User: The target is the fruit fly large ribosomal subunit protein uL10m (mRpL10): RGKINIQRPKAPHYERARVVAVTQPKYPELPKAKSCFKTRAERTQQQQENPYNEIIAREVRNWLDHSRLVAFFHLSSITADDIFRVRVQLHKQNLHLKSYGSKIIEQAVKNTRYEAIVPLFHSNHCIVFSPDPEKTAALLRIVRRVPQMVLLGGIVEETMLSRNQLVAYAQMPGLHAVQAQLVQTLSQAPGHLIQQLQAHQNSFVQVLDVHAKNQMNEETPKST

The starting binder is an antibody Fv: VH: QVELVQSGAEVKKPGESLKISCKGSGYSFTDYWIGWVRQAPGKGLEWMGIIYPGDSYTWYSPSFQGQVTISADKSISTAYLQWSSLKASDTAMYYCARDEGIYDSYYFDYWGQGTLVTVSS VL: DIALTQPASVSGSPGQSITISCTGTSSDVGGDNYVSWYQQHPGKAPKLMIYEVSNRPSGVSNRFSGSKSGNTASLTISGLQAEDEADYYCSSYTSSSTPYVFGGGTKLTVL

The two are predicted to dock like this:
């Protein structure tokens, strides 16, 4: 996997890759080019019909792998100018608003623990990616002016959160300071220690999840 | 600590213009919405509008749309409420307040001390 | 338009519990919308007492509690004290064009 910083996504490179993929000759086999496309076995396993879809799916996987915050939204009808203004403001906060086809997302998360997100993309949607989970509050303050973007849930530190859990996570600013300090420590620590600390962090997030449900009265049963 | 400091009381005549200010400190000014709330003498609270200083996106109450201008200067952490032509009915206390709400939550956690505007002949 | 209904006044004796109501409609208080409560002493700015129906900000006494049922939100003050004498306002989200609507206010008198 590349060392591309998610904070500076290569939008021109991304668009250029689309053009290159469309204009390249479609040879069934590229013996010397184990290129950015999936291997022959992966292609056959997925019954791939369009190499452009494989390139975009790999880009989605790359975003998922390098983002500590991922938020999923339903998107109703909105003007291009309005969504552009929101995208610009989100980008200033290192929050990257993207849209992908549902089939591309299915392909991207196939054989991963994130397969459960596929039903979220049966309707019109968008996704926000960020390396900074501390920016969850900023994300949710910005998008509240856009009633066309309806929060569905998200992923924080590799843990799937419901809508209410993500909102509750955003409201706990003391946790942000602890998580930032832990991330800095992990970037300097040996791999085995990093895995153990990440497991504890994920467990801690899940405990907050249970606590938030008990306080927020989840959307399933009604309570006072 | 989070603090909102408003400009001082104003006495004006009908037809005059006015711009009052609200300076925020102790937090990231551009990351929180700032609202303006009116309270006529002896009356209740009335929301006028709200601004996101990060990009100056402004949201007016229908009752005040076109009546006032809300703006911000993020370089000095200051929000403004402005009239081009005051009326006697604009006599009121005006508060700025920070909204701390997340996503679908709307509430004002810190308030300025208020600016009394008196408009009389 | 849509105004939240509060009683004009409420009174209680020191040590008692009192409840201030805030009645709206299914589109504001009665929906899945949050309600907040503000206390205002004469000549002072409002102070947030309750947010998101029932949450207290840091520094607010646990004598203050909030709840909601149907189209009515309630602020309950237990162990009433003289300094609780003030005006109290509820506020609710109504729509994307009007994210804040205030009630008319309730004057609490401590006898």
């Amino acid at each position: 996997r590349g060392k591309i910083n998610i904070q500076r996504p290569k939008a021109p490179h991304y668009e250029r890759a689309r053009v290159v993929a469309v204009t390249q000759p479609k040879y069934p086999e590229l013996p010397k080019a184990k290129s950015c496309f999936k291997t022959r076995a992966e292609r056959t396993q997925q019954q791939q019909e369009n190499p452009y879809n494989e390139i975009i799916a790999r880009e989605v996987r790359n975003w998922l792998d390098h983002s500590r915050l991922v938020a999923f939204f339903h998107l109703s009808s909105i003007t291009a100018d309005d969504i552009f203004r929101v995208r610009v403001q989100l980008h200033k906060q290192n929050l990257h608003l993207k849209s992908y086809g549902s089939k591309i997302i299915e392909q991207a998360v196939k054989n991963t623990r994130y397969e459960a997100i596929v039903p979220l993309f049966h309707s019109n949607h968008c996704i926000v990616f960020s390396p900074d989970p501390e920016k969850t509050a900023a994300l949710l303050r910005i998008v509240r002016r856009v009633p066309q973007m309806v929060l569905l849930g998200g992923i924080v530190e590799e843990t799937m959160l419901s809508r209410n859990q993500l909102v509750a996570y955003a409201q706990m600013p003391g946790l942000h300071a602890v998580q930032a300090q832990l991330v800095q420590t992990l970037s300097q620590a040996p791999g085995h220690l990093i895995q153990q600390l990440q497991a504890h962090q994920n467990s801690f997030v899940q405990v907050l999840d249970v606590h938030a449900k008990n306080q927020m009265n989840e959307e399933t049963p009604k309570s006072t | 600590q989070v603090e909102l400091v408003q400009s001082g009381a104003e006495v004006k005549k009908p037809g005059e213009s006015l711009k009052i200010s609200c300076k925020g400190s102790g937090y990231s000014f551009t990351d929180y919405w700032i609202g303006w709330v009116r309270q006529a003498p002896g009356k209740g609270l009335e929301w006028m509008g709200i601004i996101y200083p990060g990009d100056s996106y402004t949201w007016y109450s229908p009752s005040f749309q076109g009546q006032v201008t809300i703006s911000a200067d993020k370089s000095i952490s200051t929000a403004y409420l402005q009239w081009s032509s005051l009326k006697a009915s604009d006599t009121a206390m005006y508060y700025c307040a920070r909204d701390e709400g997340i996503y679908d939550s709307y509430y004002f956690d810190y308030w300025g001390q208020g600016t009394l505007v008196t408009v009389s002949s | 338009d849509i105004a939240l209904t509060q009683p004009a006044s409420v009174s209680g004796s020191p040590g008692q519990s009192i409840t201030i109501s805030c009645t709206g409609t299914s589109s504001d208080v009665g929906g899945d919308n949050y309600v907040s409560w503000y206390q205002q002493h004469p000549g002072k700015a409002p102070k947030l007492m309750i947010y998101e129906v029932s949450n207290r900000p840091s520094g607010v006494s646990n004598r203050f509690s909030g709840s909601k049922s149907g189209n009515t939100a309630s602020l309950t003050i237990s162990g009433l004290q003289a300094e609780d004498e003030a005006d109290y306002y509820c506020s609710s989200y109504t729509s994307s064009s009007t994210p804040y609507v205030f009630g008319g206010g309730t004057k609490l008198t401590v006898l």

Where does it sit?

Advisor: It sits on an arginine-rich helix carrying target Arg141, Arg144 and Arg145, flanked by target Gln89, Lys92 and Gln93 and by a more hydrophobic patch around target Leu140 and Leu151. All structures and binding effects here come from computation rather than measurement. Numbering is sequential along each chain, and antibody residues are marked VH or VL.

User: What does VH Gly54→Ala/Trp59→Arg do?

Advisor: Predicted binding is essentially unchanged, so the starting design remains the parent. In CDR-H2, VH Ala54 only grazes target Gln89 and Lys92, as the glycine does. VH Arg59 gives up the tryptophan's packing against target Arg145, which suggests that this contact is dispensable.

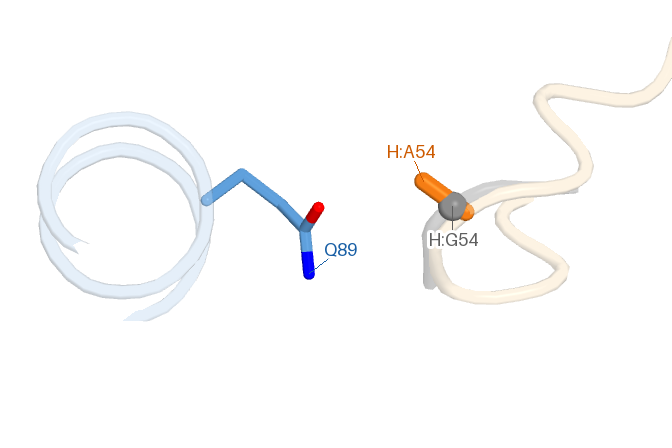
VH Gly54→Ala near target Gln89, with the old side chain gray, the new one orange and target residues blue. Here and below, any dashes link polar atoms that lie close in one sampled model; some don't hold up in repeat predictions, and the text doesn't count them.

User: And VH Asp55→Trp/Asp99→Gln?

Advisor: The modelled interaction gets weaker, and the parent stays. VH Asp55 in CDR-H2 and VH Asp99 in CDR-H3 form salt bridges with target Arg145 and Arg144, respectively. Without them the antibody sits differently: the tryptophan lies against target residues including Tyr169, Met172 and Leu186, and the glutamine hydrogen-bonds to target Gln171. The acids probably help position the antibody on the basic helix.

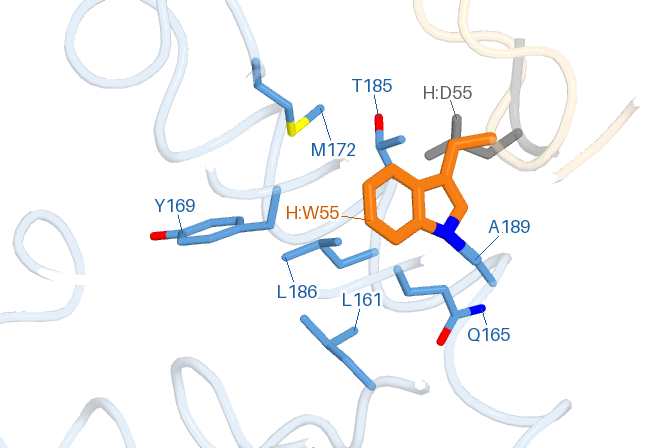
VH Asp55→Trp with target Tyr169, Met172 and Leu186, the old binder laid onto the new pose.

User: What about VH Asp99→Trp/Tyr106→Ile?

Advisor: Predicted binding is sharply reduced, and both swaps are dropped. They remove the VH Asp99 salt bridge to target Arg144, along with the VH Tyr106 ring that rests on that arginine and hydrogen-bonds to its backbone. The new complex cannot be placed reliably, but neither replacement offers the arginine a countercharge.

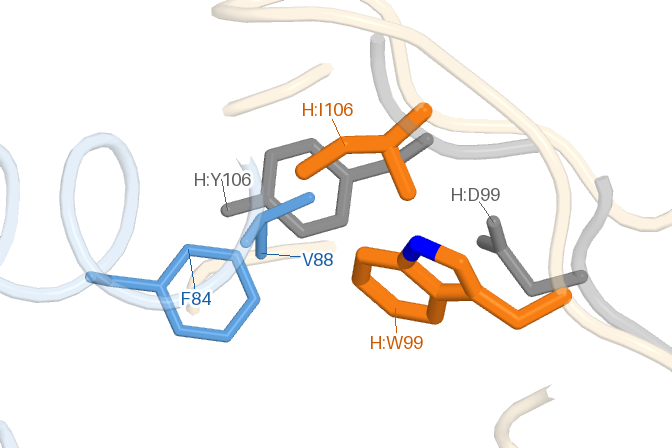
VH Asp99→Trp/Tyr106→Ile with target Phe84 and Val88, the old binder laid onto the new pose.

User: How does VH Tyr32→Phe/Trp59→Arg fare?

Advisor: It is slightly superior by the score and becomes the parent. In CDR-H1, VH Phe32 still lies against target Arg141 but lacks the hydroxyl to hydrogen-bond with it. VH Arg59 only brushes target Arg145. As the pose shifts, the VH Asp31 backbone gains a hydrogen bond to target Arg141, while VH Ser105 and Tyr106 lose theirs to target Arg144. This mixed exchange does not clearly explain the gain.

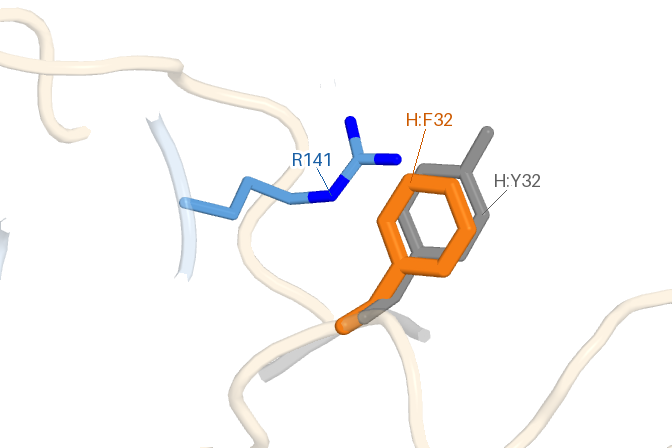
VH Tyr32→Phe beside target Arg141.

User: What happens with VH Thr30→Asp/Phe32→Tyr?

Advisor: The modelled interaction gets stronger, making this the new parent. VH position 30 has no stable target contact before or after, and the restored VH Tyr32 packs against target Arg141 like the phenylalanine. The pose shifts, and the VH Ser105 backbone regains its bond to target Arg144. Extra negative charge may suit this basic site, though neither swap is isolated.

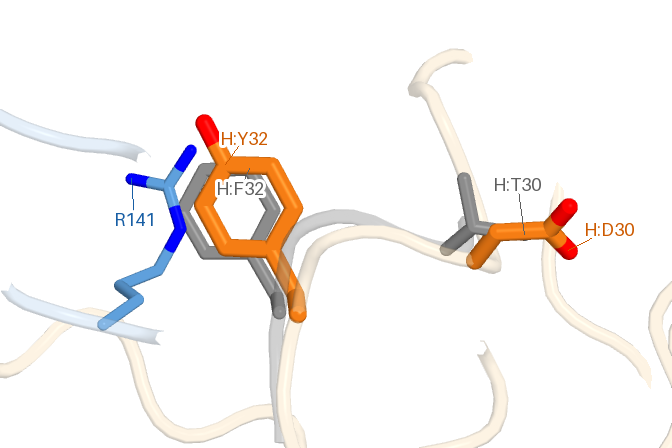
VH Thr30→Asp/Phe32→Tyr with target Arg141.

User: And VH Trp33→Thr/Arg59→Gln/Ile102→Val with VL Val53→Tyr?

Advisor: This set is predicted to be harmful and is not kept. VH Trp33 packs against target Arg144 and Arg145 and hydrogen-bonds to the target Arg141 backbone; threonine offers just a hydrogen bond to target Arg144. VH Val102 touches target Arg141 and Gln171 but loses the isoleucine's reach to target Ala137, Leu140, Val167 and Ala170. VH Gln59 and VL Tyr53 make no lasting contact. Lost packing from the smaller side chains is a plausible cause.

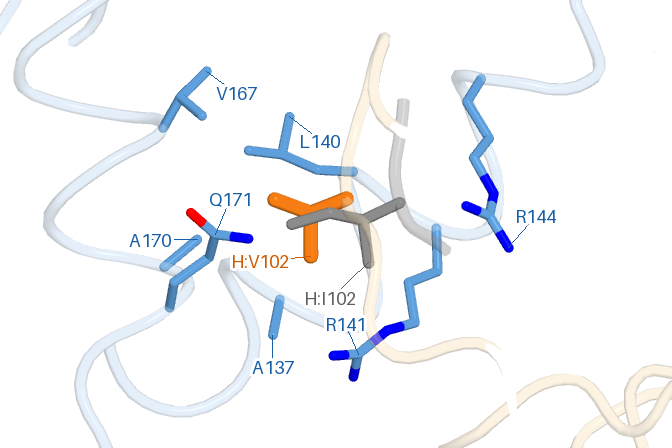
VH Ile102→Val among target Ala137, Leu140, Arg141, Val167 and Gln171.

User: What of VH Asp30→Thr/Ile50→Tyr?

Advisor: Predicted binding is slightly reduced, so the parent stands. VH Ile50 skims target Arg144, whereas the tyrosine finds no consistent partner, and VH position 30 still has none. VL Tyr100 gains a hydrogen bond to target Arg144 in the shifted pose. The contacts leave the small loss unexplained.

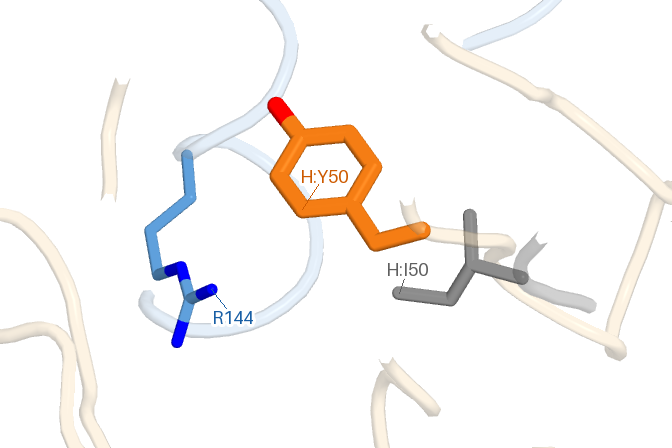
VH Ile50→Tyr near target Arg144.

User: How about VH Asp30→Thr with VL Asn55→Glu?

Advisor: That design is inferior by the score and is set aside. Neither position holds a target contact before or after. Elsewhere, VH Tyr103 picks up target Val167 and VL Asp32 picks up target His192, which hardly accounts for a decline. Losing VH Asp30 is common to this design and the previous one, but each has a second swap.

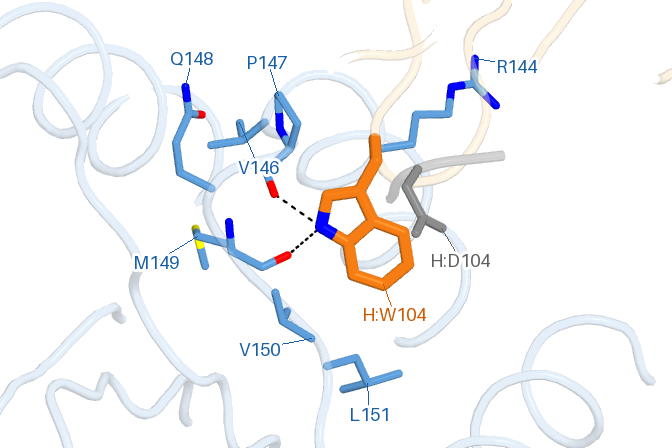
VH Asp104→Trp near target Arg144, Pro147, Met149 and Leu151.

User: Going back to the design that precedes that pair, what does VH Trp33→Gln/Ile50→Tyr/Asp104→Trp do to the same parent?

Advisor: The modelled interaction gets much weaker, and the swaps are discarded. No dependable pose emerges. The design removes both the VH Trp33 ring from target Arg144 and Arg145 and the VH Asp104 salt bridge to target Arg163, while adding bulk at VH positions 50 and 104. Their shares cannot be separated, though replacing VH Trp33 again accompanies a loss.

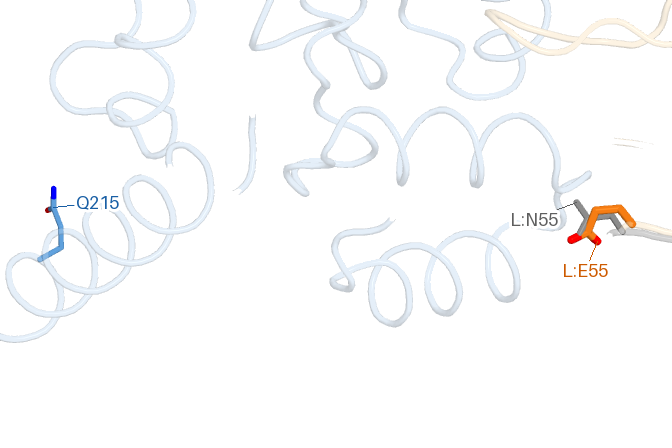
VL Asn55→Glu with target Gln215.

User: What comes of VH Asp30→Thr/Tyr52→Trp/Gly54→Glu/Asp104→Glu with VL Pro99→His?

Advisor: Predicted binding is slightly improved, and this becomes the parent. VH Trp52 keeps the tyrosine's packing against target Gln89 and Ile142 and adds a hydrogen bond to that glutamine. VH Glu54 spans a gap that glycine scarcely reaches across, hydrogen-bonding to target Gln89 and forming a salt bridge with target Lys92. However, VH Glu104 loses the salt bridge to target Arg163. VH Thr30 and VL His99 make no regular contact. The CDR-H2 gains may outweigh the losses, and VH Asp30 is evidently not indispensable.

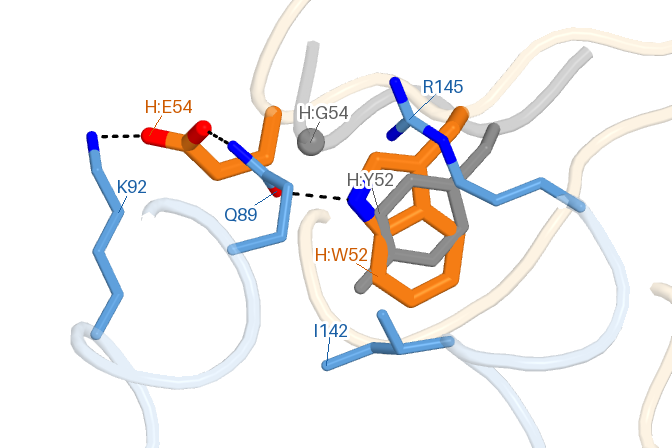
VH Tyr52→Trp/Gly54→Glu with target Gln89, Lys92, Ile142 and Arg145.

User: And VH Tyr107→Phe with VL His99→Pro?

Advisor: The pair is predicted to be harmless, but with no gain the parent stays. Neither position engages the target steadily in either form. VH Glu104 finds a salt bridge to target Arg16, while VH Trp52 and Ile102 lose some packing, changes that may offset one another.

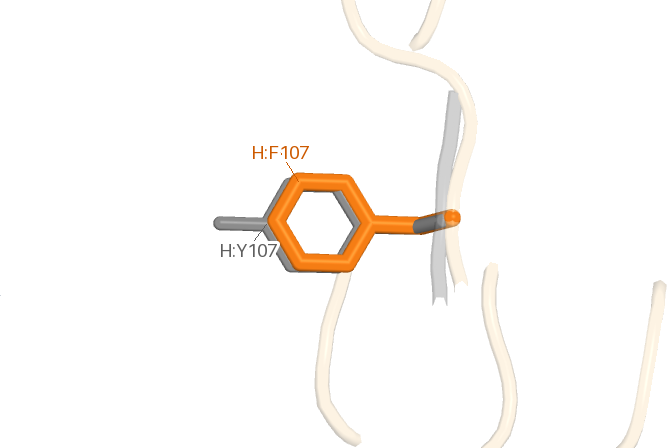
VH Tyr107→Phe, the old binder laid onto the new pose, with no target residue close enough to draw.

User: What does VH Tyr57→His with VL His99→Pro do?

Advisor: Predicted binding is probably reduced, so it is not adopted. VH His57 lies against target Arg145 as the tyrosine does, and VL position 99 remains out of contact. A smaller, more polar ring may be a poorer partner for arginine, although the contacts show no clear loss.

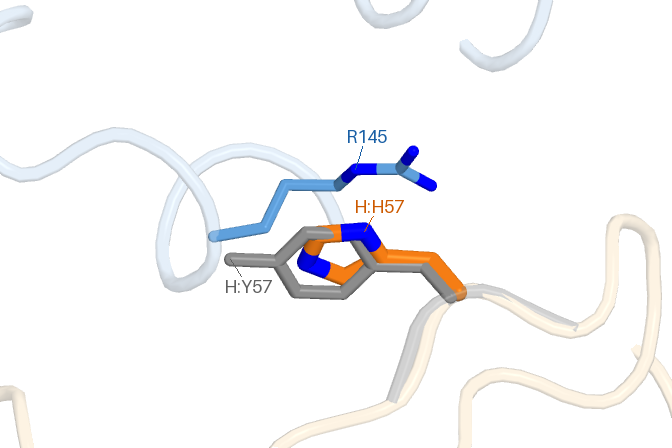
VH Tyr57→His beside target Arg145, the old binder laid onto the new pose.

User: How does VH Tyr57→Phe/Thr58→Lys/Glu100→Tyr with VL Ser95→Lys/His99→Pro compare?

Advisor: The modelled interaction gets slightly stronger, and these swaps carry forward. VH Phe57 keeps the packing against target Arg145, so the hydroxyl seems unnecessary. VH Tyr100 hydrogen-bonds through its backbone to target Arg141, which the glutamate only grazes. The other swapped positions make no persistent contact. Elsewhere, VH Trp33 gains packing against target Arg141, and VH Lys74 no longer sits close to the like-charged target Lys92. No single swap can take the credit.

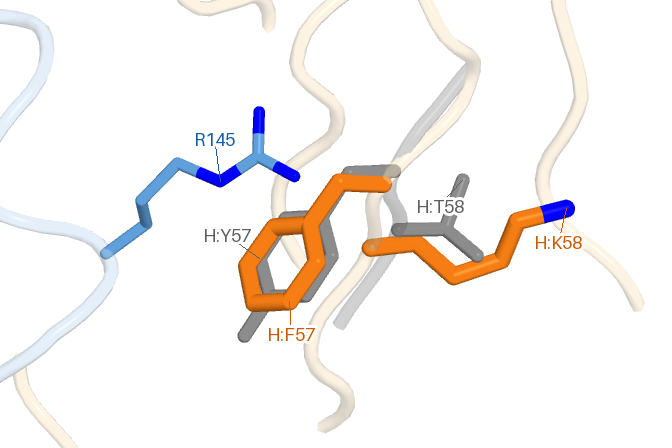
VH Tyr57→Phe/Thr58→Lys near target Arg145.

User: And VH Tyr100→Leu?

Advisor: Predicted binding is about the same, and the parent is retained. VH Leu100 loses the backbone bond to target Arg141, and nearby packing on that arginine thins, but backbone bonds return from VH Asp31 to target Arg141 and from VH Ser105 to target Arg144. The tyrosine side chain therefore appears to matter little.

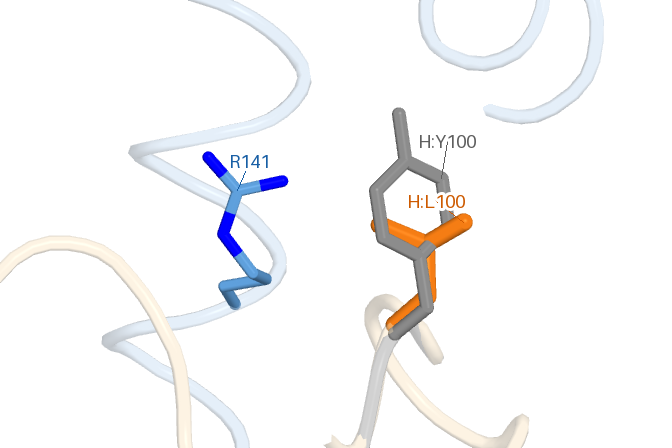
VH Tyr100→Leu near target Arg141.

User: Which design comes out best overall?

Advisor: The best carries VH Tyr52→Trp/Gly54→Glu/Tyr57→Phe/Thr58→Lys/Trp59→Arg/Glu100→Tyr/Asp104→Glu and VL Ser95→Lys. It is far superior to the start by the score, and its interface is predicted with confidence.

Its sequence is: VH: QVELVQSGAEVKKPGESLKISCKGSGYSFTDYWIGWVRQAPGKGLEWMGIIWPEDSFKRYSPSFQGQVTISADKSISTAYLQWSSLKASDTAMYYCARDYGIYESYYFDYWGQGTLVTVSS VL: DIALTQPASVSGSPGQSITISCTGTSSDVGGDNYVSWYQQHPGKAPKLMIYEVSNRPSGVSNRFSGSKSGNTASLTISGLQAEDEADYYCSSYTKSSTPYVFGGGTKLTVL

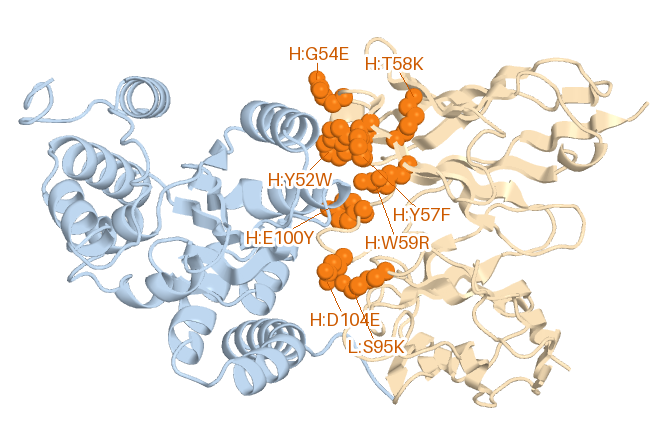
The whole final complex, with the target pale blue, the binder pale orange and side chains that differ from the start as orange spheres.

User: So what does this target want from a binder?

Advisor: The predictions favor acids facing its positive charges: VH Asp99 at target Arg144, VH Asp55 at target Arg145 and VH Glu54 at target Lys92. They also favor aromatic rings along the arginines, supplied by VH Tyr32, Trp33, Trp52, Phe57 and Tyr106. VH Ile102 and Tyr103 cover the hydrophobic patch around target Leu140 and Leu151, while VH Asp31 and VL Glu52 hydrogen-bond to target Gln93 and Gln171, respectively.

VH positions 100 and 107 look tolerant of the swaps tried. The predictions argue against removing the acids at VH positions 55 and 99, shrinking VH Trp33 or Ile102, replacing VH Tyr106 and probably placing histidine at VH position 57, although each of these warnings rests on designs with several swaps.